Mutating a minibinder against LolA

The target is the outer membrane lipoprotein carrier protein LolA from Desulfovibrionaceae.

Target sequence: MTSLKYYLLFLCMLAIALPSSEGLAESNRQDLFLQSLEAKSEKINSIASNFTQQSYISLFEDTISSKGKFTFSRPDNLRWEYTAPFVSGFLLKGKTGLRWDAAGDKATPFSTDNSPEMAVISEQILAWTTMNISWLDSVYTIKVTNYSPAVMELTPRSALAKDFLSLIKIFFSPDATHLQGIELHVPGGDYTKINFSDIEINGVLPDGIFEKE

Starting binder sequence: MDVEDELEKVEEKLRKIEMLKAKLDKAEEEIEKRIEEVLEDDDDDDDDDEKKFSLYFLLLVRELVAMGPVRAYLDQKEKELKEELRRLERELE

Predicted starting complex, target first:
């Protein structure tokens, strides 16, 4: 027979291992909210928008500004392009795509099967756009820092990755249906802010938008 | 402002651009070094998920640096300043 003192010790160890009631309530609230964001995003079959980007680099006394266009079509078609001051970007249609750099005269084809760097960047953008919570939770610790308007912070789980990326902030539209902005923060205080504008949800996309003209 | 003063200002801006491009090159080299370190680690006492997460983030950061507008902006500014420098140098002749 286990003595009373061993029962009490065992119960104390169980109590220490359990999260607090406040931690359980906040975790449940966040999980339900993230599920609601994913459910809302599932109703979106296409997004077309403009964006502005401002990159702060601590060694540079000015902020570097750029403009571009973002286009998404479900399930996995993307176009992310900078249009000013320089032209660069990529597009993806399923597993295949094209990328172009500001210095290049022509687009370079790729496949996500043989270009792991393009697979990684496209998976990130798709996961942010479609609110793929299971994927995001596999690589980030997710924290909802504000519920209305919705804001979430993504902290890399990898200690090594934290040397290069402190966190990502995702800002949602007031109705929480789509992205409004993204911030990328690196150690040392450098950051990039991306703001989406002229956002058209479920509109008609131009023919060939996921093909380089 | 006289031509010699303008020329010194253009040269100063070019030096700042060269320094910033060198810092970008060093950052890219450090990212590649870290990727190689993750891939060469054949000791699996670390969690496979942590190695995969590390590789994911290093590849993401590399593509953000390569695809982003910062290097293109610096290259275009360098080109503009070199053209201005040549103009000012001709005025001193």

All structures and outcomes here are computed, and none has been confirmed by experiment.

Round 1 applies P69M/Q76M to the starting binder. In a word, the prediction is better, and by a wide margin. The start has no reliable binding pose, whereas now M69, in a loop, rests against target F86, and M76, in helix 3, against target P85 and F86. Flexible, nonpolar methionines plausibly suit this hydrophobic patch, though their contributions cannot be separated. This variant becomes the current lead.

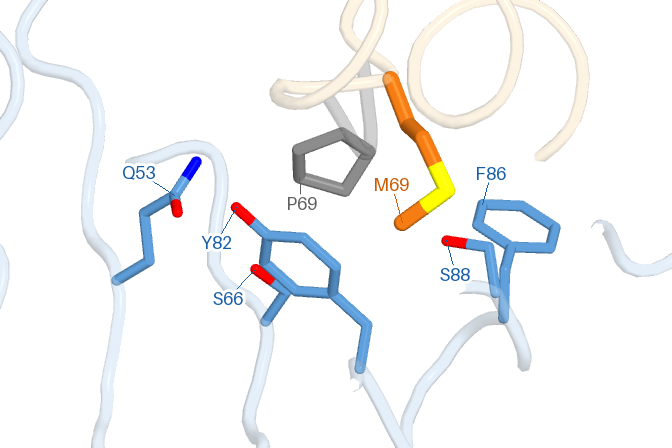
P69M near target Y82 and F86, with the old side chain gray, the new one orange and target residues blue. The close-ups each come from a single predicted structure, whose polar contacts are dashed; a bond that most other predictions lack is treated as absent in the text.

Round 2 tries K16R/R62Y/L64Q, and affinity probably sinks far below the current lead's. No dependable pose remains. In the lead, binder K16 and R62 form salt bridges with target E61 and E117, while binder L64 sits against target I121 and L184. Arginine preserves the charge at 16, so the likelier costs are losing it at 62 and putting a polar amide among nonpolar residues at 64.

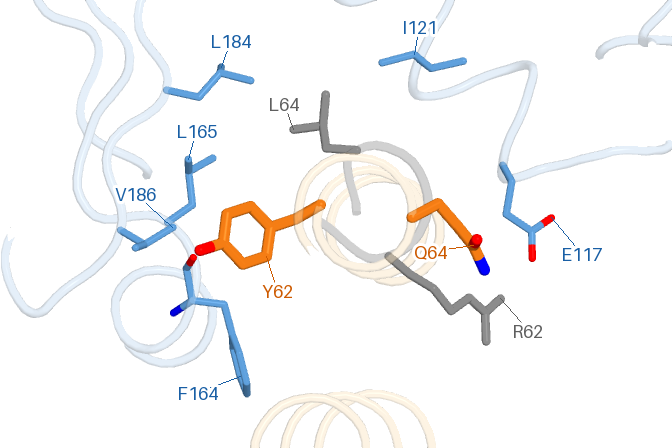
R62Y/L64Q laid onto the earlier design's pose, near target E117, I121 and L184.

Round 3 evaluates F57T/Y73W, which hurts predicted binding. In helix 2, F57 lies among target V139, Y140, P156, S158 and A161; the small threonine reaches only A161 and L165. Tryptophan at 73 keeps tyrosine's contacts with target F60 and I64 but loses P85 and a hydrogen bond to the T63 backbone. Poorer filling around 57 is a plausible cause, and the lead is unchanged.

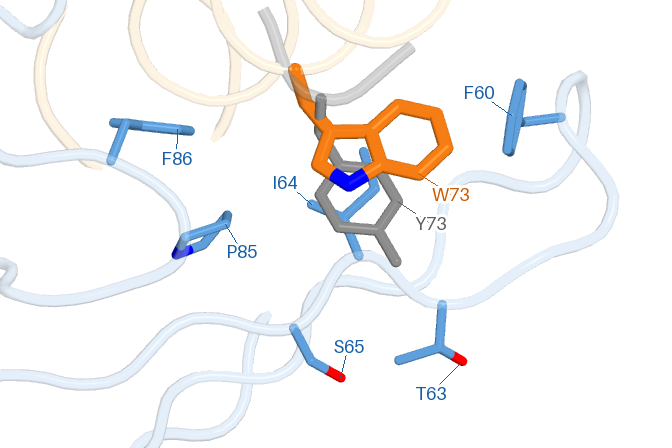
Y73W with target F60, T63, I64 and P85.

In round 4, R34K/F57I/Y73W is expected to weaken binding. K34, in helix 1, retains the salt bridge to target D163 and contact with F164, but lets go of L160. Binder I57 holds target V139, Y140 and A161 without reaching P156 or S158, and binder W73 trades target P85 and the backbone hydrogen bond for F86. Isoleucine may be too short to replace the ring, though this round cannot assign blame.

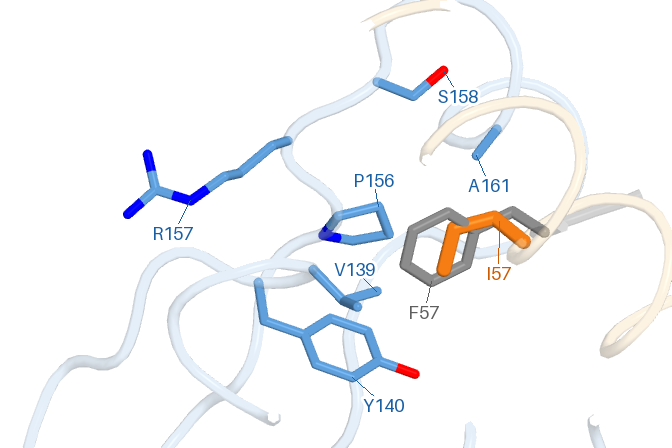
F57I with target V139, Y140, P156 and A161.

Round 5 brings Y56E/F57L/M67L. The predicted verdict is much worse, with no trustworthy pose. All three sites lie in helix 2. Y56 normally leans on target V120 and W135, and M67 on target W80, Y82 and I121. Removing two neighboring rings, one in exchange for a charge, probably strips away important packing, and a branched leucine may not fit where methionine does.

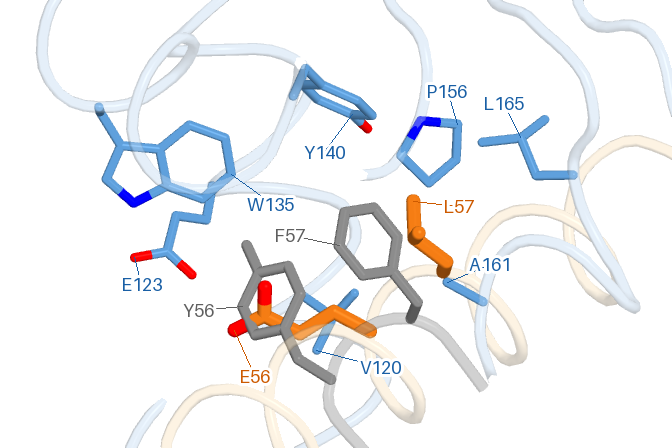
F57L/Y56E near target V120, W135 and Y140.

Round 6's F57Y/R62Y/E63V variant probably falls well below the current lead in affinity. Its placement on the target becomes uncertain. The mutations remove the charges behind two salt bridges, binder R62 to target E117 and binder E63 to target R99. They also add a hydroxyl to the ring at 57, which may lack room or a partner there.

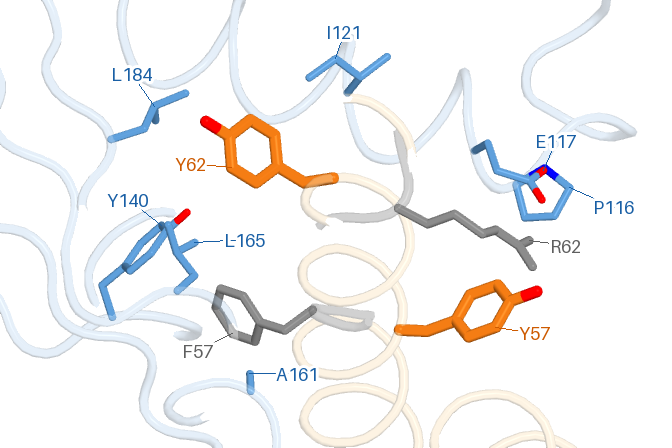
F57Y/R62Y laid onto the earlier design's pose, near target E117, Y140 and A161.

Round 7 assesses L20M/I31K/L58Y, which lowers modelled binding. Binder M20 touches target F60 as leucine did. K31, however, gives up isoleucine's contact with target F164, and Y58 keeps F164 but loses L160. The pose shifts, and binder E30 and K16 also lose their holds on target F164 and E61, respectively. The patch around F164 seems to prefer the original aliphatic side chains.

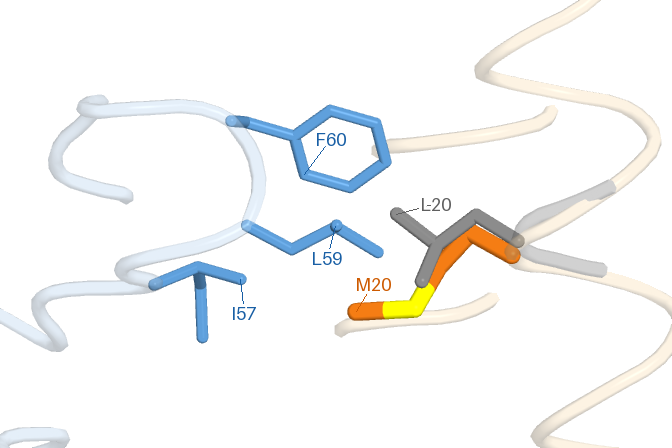
L20M with the old binder laid onto the new pose, near target I57, L59 and F60.

In round 8, L39E/L60I is expected to weaken binding sharply. The complex no longer models convincingly. Binder L39 has no consistent target contact, but binder L60 nestles against target V120, I121 and Q124. Isoleucine branches closer to the backbone, which could spoil that fit; a charge at 39 might also unsettle the binder's own fold.

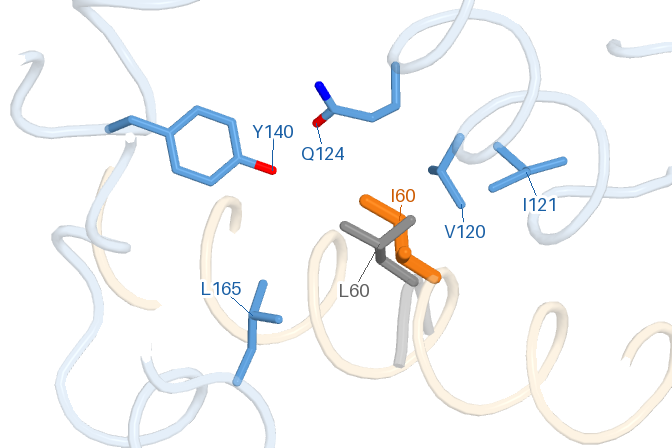
L60I beside target V120, I121 and Q124.

Round 9 tests K13R/V70Q, and the prediction in a word is neutral. Binder R13 forms a salt bridge with target D62, where lysine had no lasting contact. Position 70 stays peripheral, grazing target S55 instead of I64. Binder K23 also swaps contact with target L59 for a bridge to D190. Exposed salt bridges compete with water, which may explain the lack of gain. The lead stays.

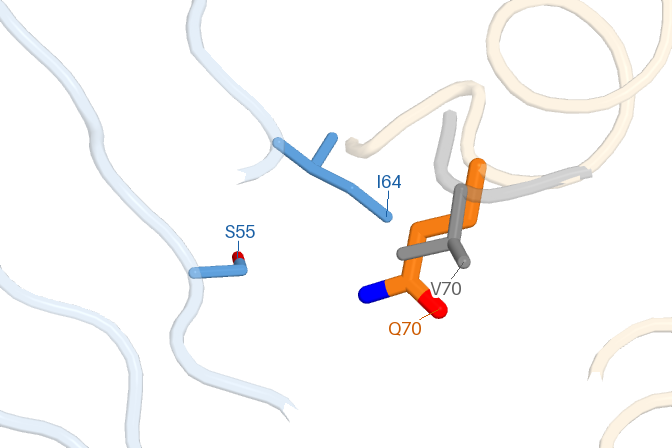
V70Q near target S55 and I64.

With E50K/M76K in round 10, affinity probably drops far beneath the current lead's. No reliable pose emerges. Binder E50 only brushes target S158, A159 and L160, whereas binder M76 covers target P85 and F86. A charged lysine on that nonpolar patch is the more obvious suspect, although the charge reversal at 50 may contribute.

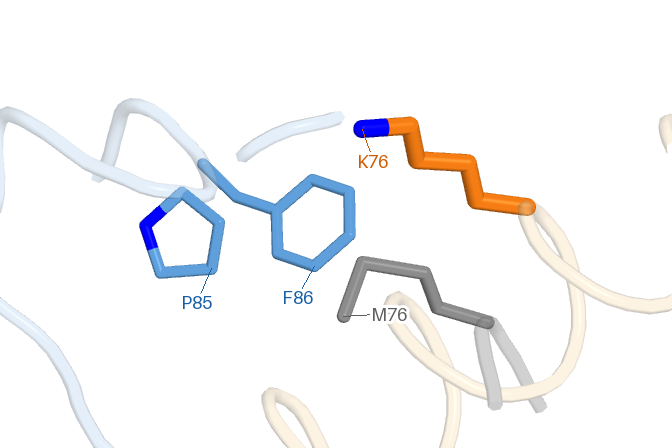
M76K beside target P85 and F86.

Round 11 evaluates M19Q/F53E/Y56E, which badly damages predicted binding. Again the pose is unresolved. Binder M19 has no regular target partner, but binder F53 meets target V139 and binder Y56 meets target V120 and W135. Glutamates are costly to remove from water and are probably poor substitutes for rings on these hydrophobic surfaces.

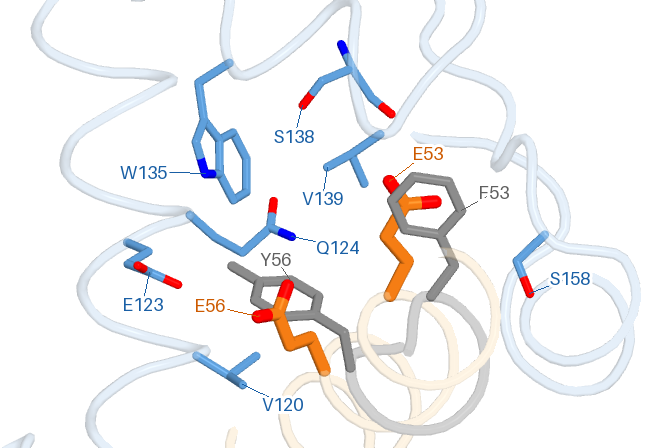
Y56E/F53E near target V120, W135 and V139.

Round 12's E50K/V61T/R62L is expected to weaken binding greatly. The binder finds no dependable placement. Threonine resembles valine in shape but introduces a hydroxyl where V61 meets target F164, and leucine at 62 cannot pair with target E117. Both this round and round 10 include E50K, so that mutation also remains under suspicion.

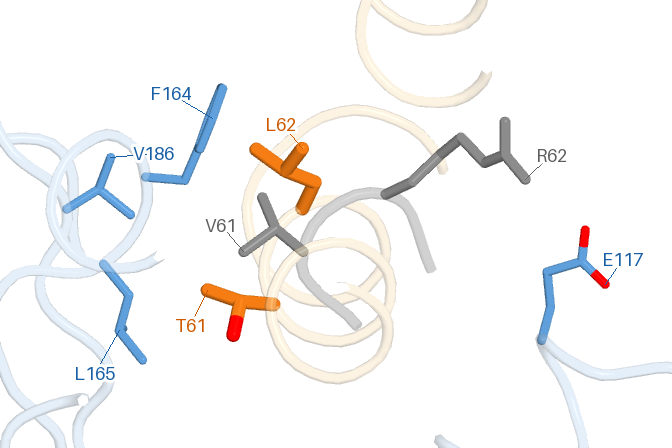
V61T/R62L near target E117 and F164.

For M67Y/A72V in round 13, the forecast is far worse. The model offers no credible pose. Binder M67 fits among target W80, Y82 and I121, where a rigid tyrosine may be unable to adapt. Binder A72 lies against target F86; valine's branching near the backbone could disturb that contact or helix 3 itself.

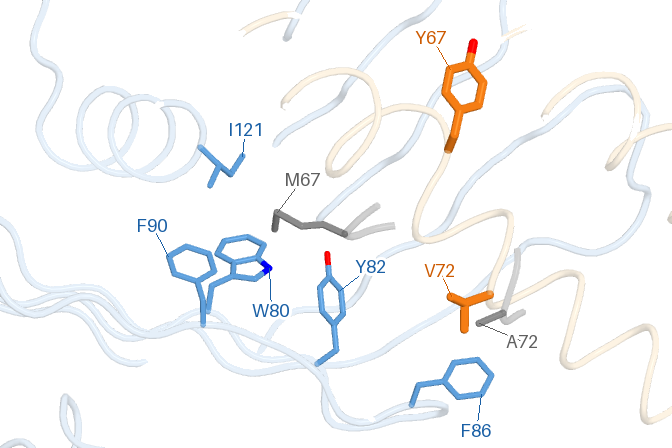
M67Y/A72V laid onto the earlier design's pose, near target W80, Y82, F86 and I121.

In round 14, the R34K/F53L variant's affinity probably rises above the current lead's. Binder K34 keeps contact with target L160 and F164 but drops the salt bridge to D163. Binder L53 retains target V139 and additionally reaches R157 and S158. Leucine may settle better along this loop, though neither mutation is tested alone. Both carry forward in the new lead.

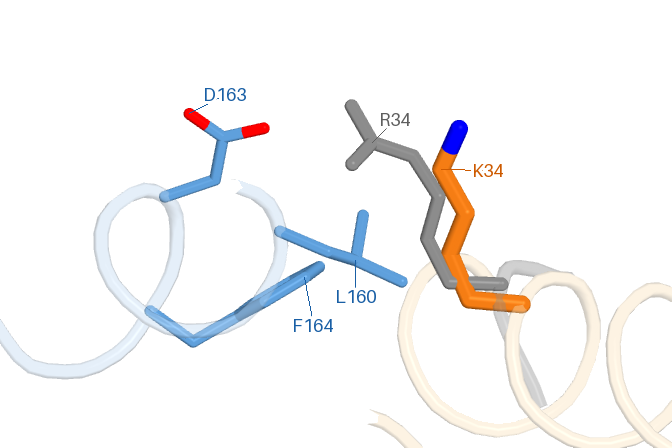
R34K with target L160, D163 and F164.

Round 15 evaluates K13R/A72R/Y73W, which helps predicted binding. Binder R13 bridges to target D62, and binder R72 maintains alanine's contact with target F86, perhaps through its long nonpolar stem. Where Y73 touched target I64, P85 and F86, tryptophan lies on F60 and I64 and hydrogen bonds to the S65 backbone. The trio enters the lead. Y73W also appeared in two losing variants, both lacking F57, a reminder that a mutation's companions can decide the result.

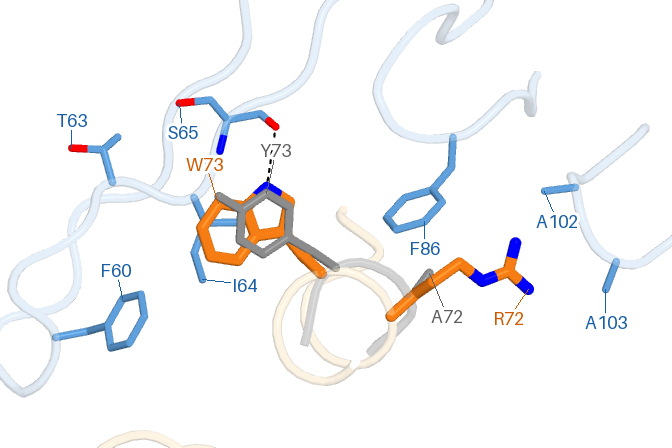
Y73W/A72R near target F60, I64, S65 and F86.

In round 16, E12R/V70Q is expected to leave binding about as it is. Binder position 12 makes no sustained target contact with either charge, and Q70 touches target I64 as valine did. Binder L74 also picks up I64. Together with round 9, this suggests that position 70 tolerates a polar side chain. Neither mutation is kept.

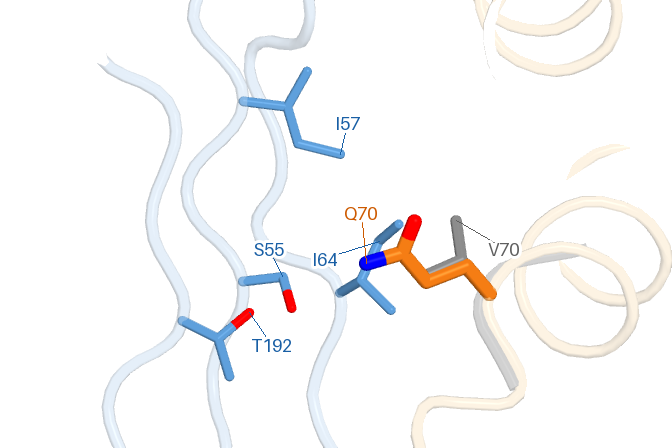
V70Q near target S55, I57 and I64.

Round 17 tries K52R/L60I/L64M, and the predicted result is much worse. Binder position 52 stays clear of the target. Binder I60 keeps target V120 but loses I121 and Q124, while binder M64 keeps target L184 but loses I121. Nearby, binder M67 also leaves I121, and binder Y56 loses its hydrogen bond to target E123 and its packing on Q124. Even conservative swaps appear to loosen this closely fitted region, so the lead stands.

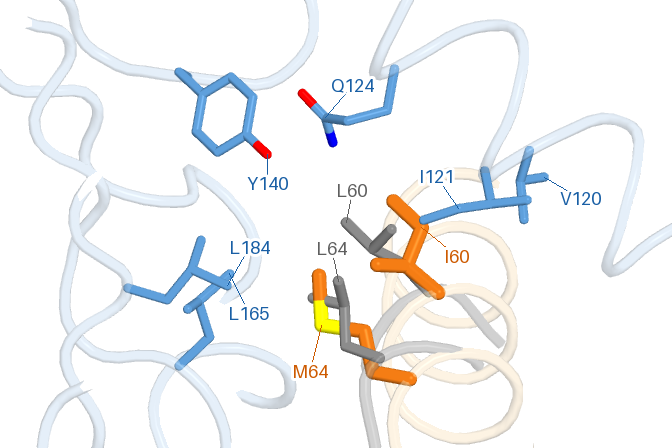
L60I/L64M near target V120, I121, Q124 and L184.

The best design overall is the lead from round 15, carrying K13R/R34K/F53L/P69M/A72R/Y73W/M76M's predecessor change Q76M, seven substitutions in all. It has a confidently modelled interface and is predicted to bind far better than the start.

Final binder sequence: MDVEDELEKVEERLRKIEMLKAKLDKAEEEIEKKIEEVLEDDDDDDDDDEKKLSLYFLLLVRELVAMGMVRRWLDMKEKELKEELRRLERELE

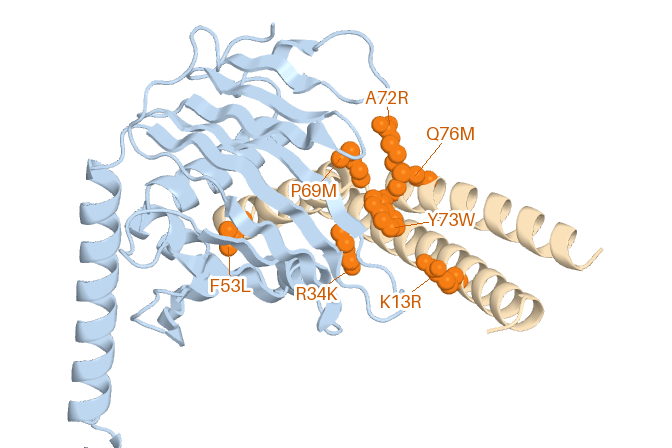
The whole final complex, with the target pale blue, the binder pale orange and side chains that differ from the start as orange spheres.

The predictions favor a closely fitted hydrophobic face on binder helix 2. It uses aromatic Y56 against target V120 and W135, F57 among target V139, Y140 and P156, leucines at 60 and 64 on target I121, and flexible M67 beside target W80 and Y82. Binder L53 extends this face toward target S158, while aliphatic I31, L58 and V61 gather around target F164.

Beyond that face, the predictions favor methionines at binder 69 and 76 over target F86, and a large aromatic at binder 73 on target F60 and I64. Charges work best as complementary pairs: binder R62 with target E117, binder E63 with target R99, and binder R13 and K77 with target D62. Binder positions 12 and 70 appear permissive.

The changes to avoid, bearing in mind that each was tested alongside others, are charged or polar groups in the nonpolar core, replacements for F57, reshaping of L60, L64 or M67, and loss of the charge at 62. On this target, the predictions suggest that a side chain's shape matters as well as its hydrophobicity.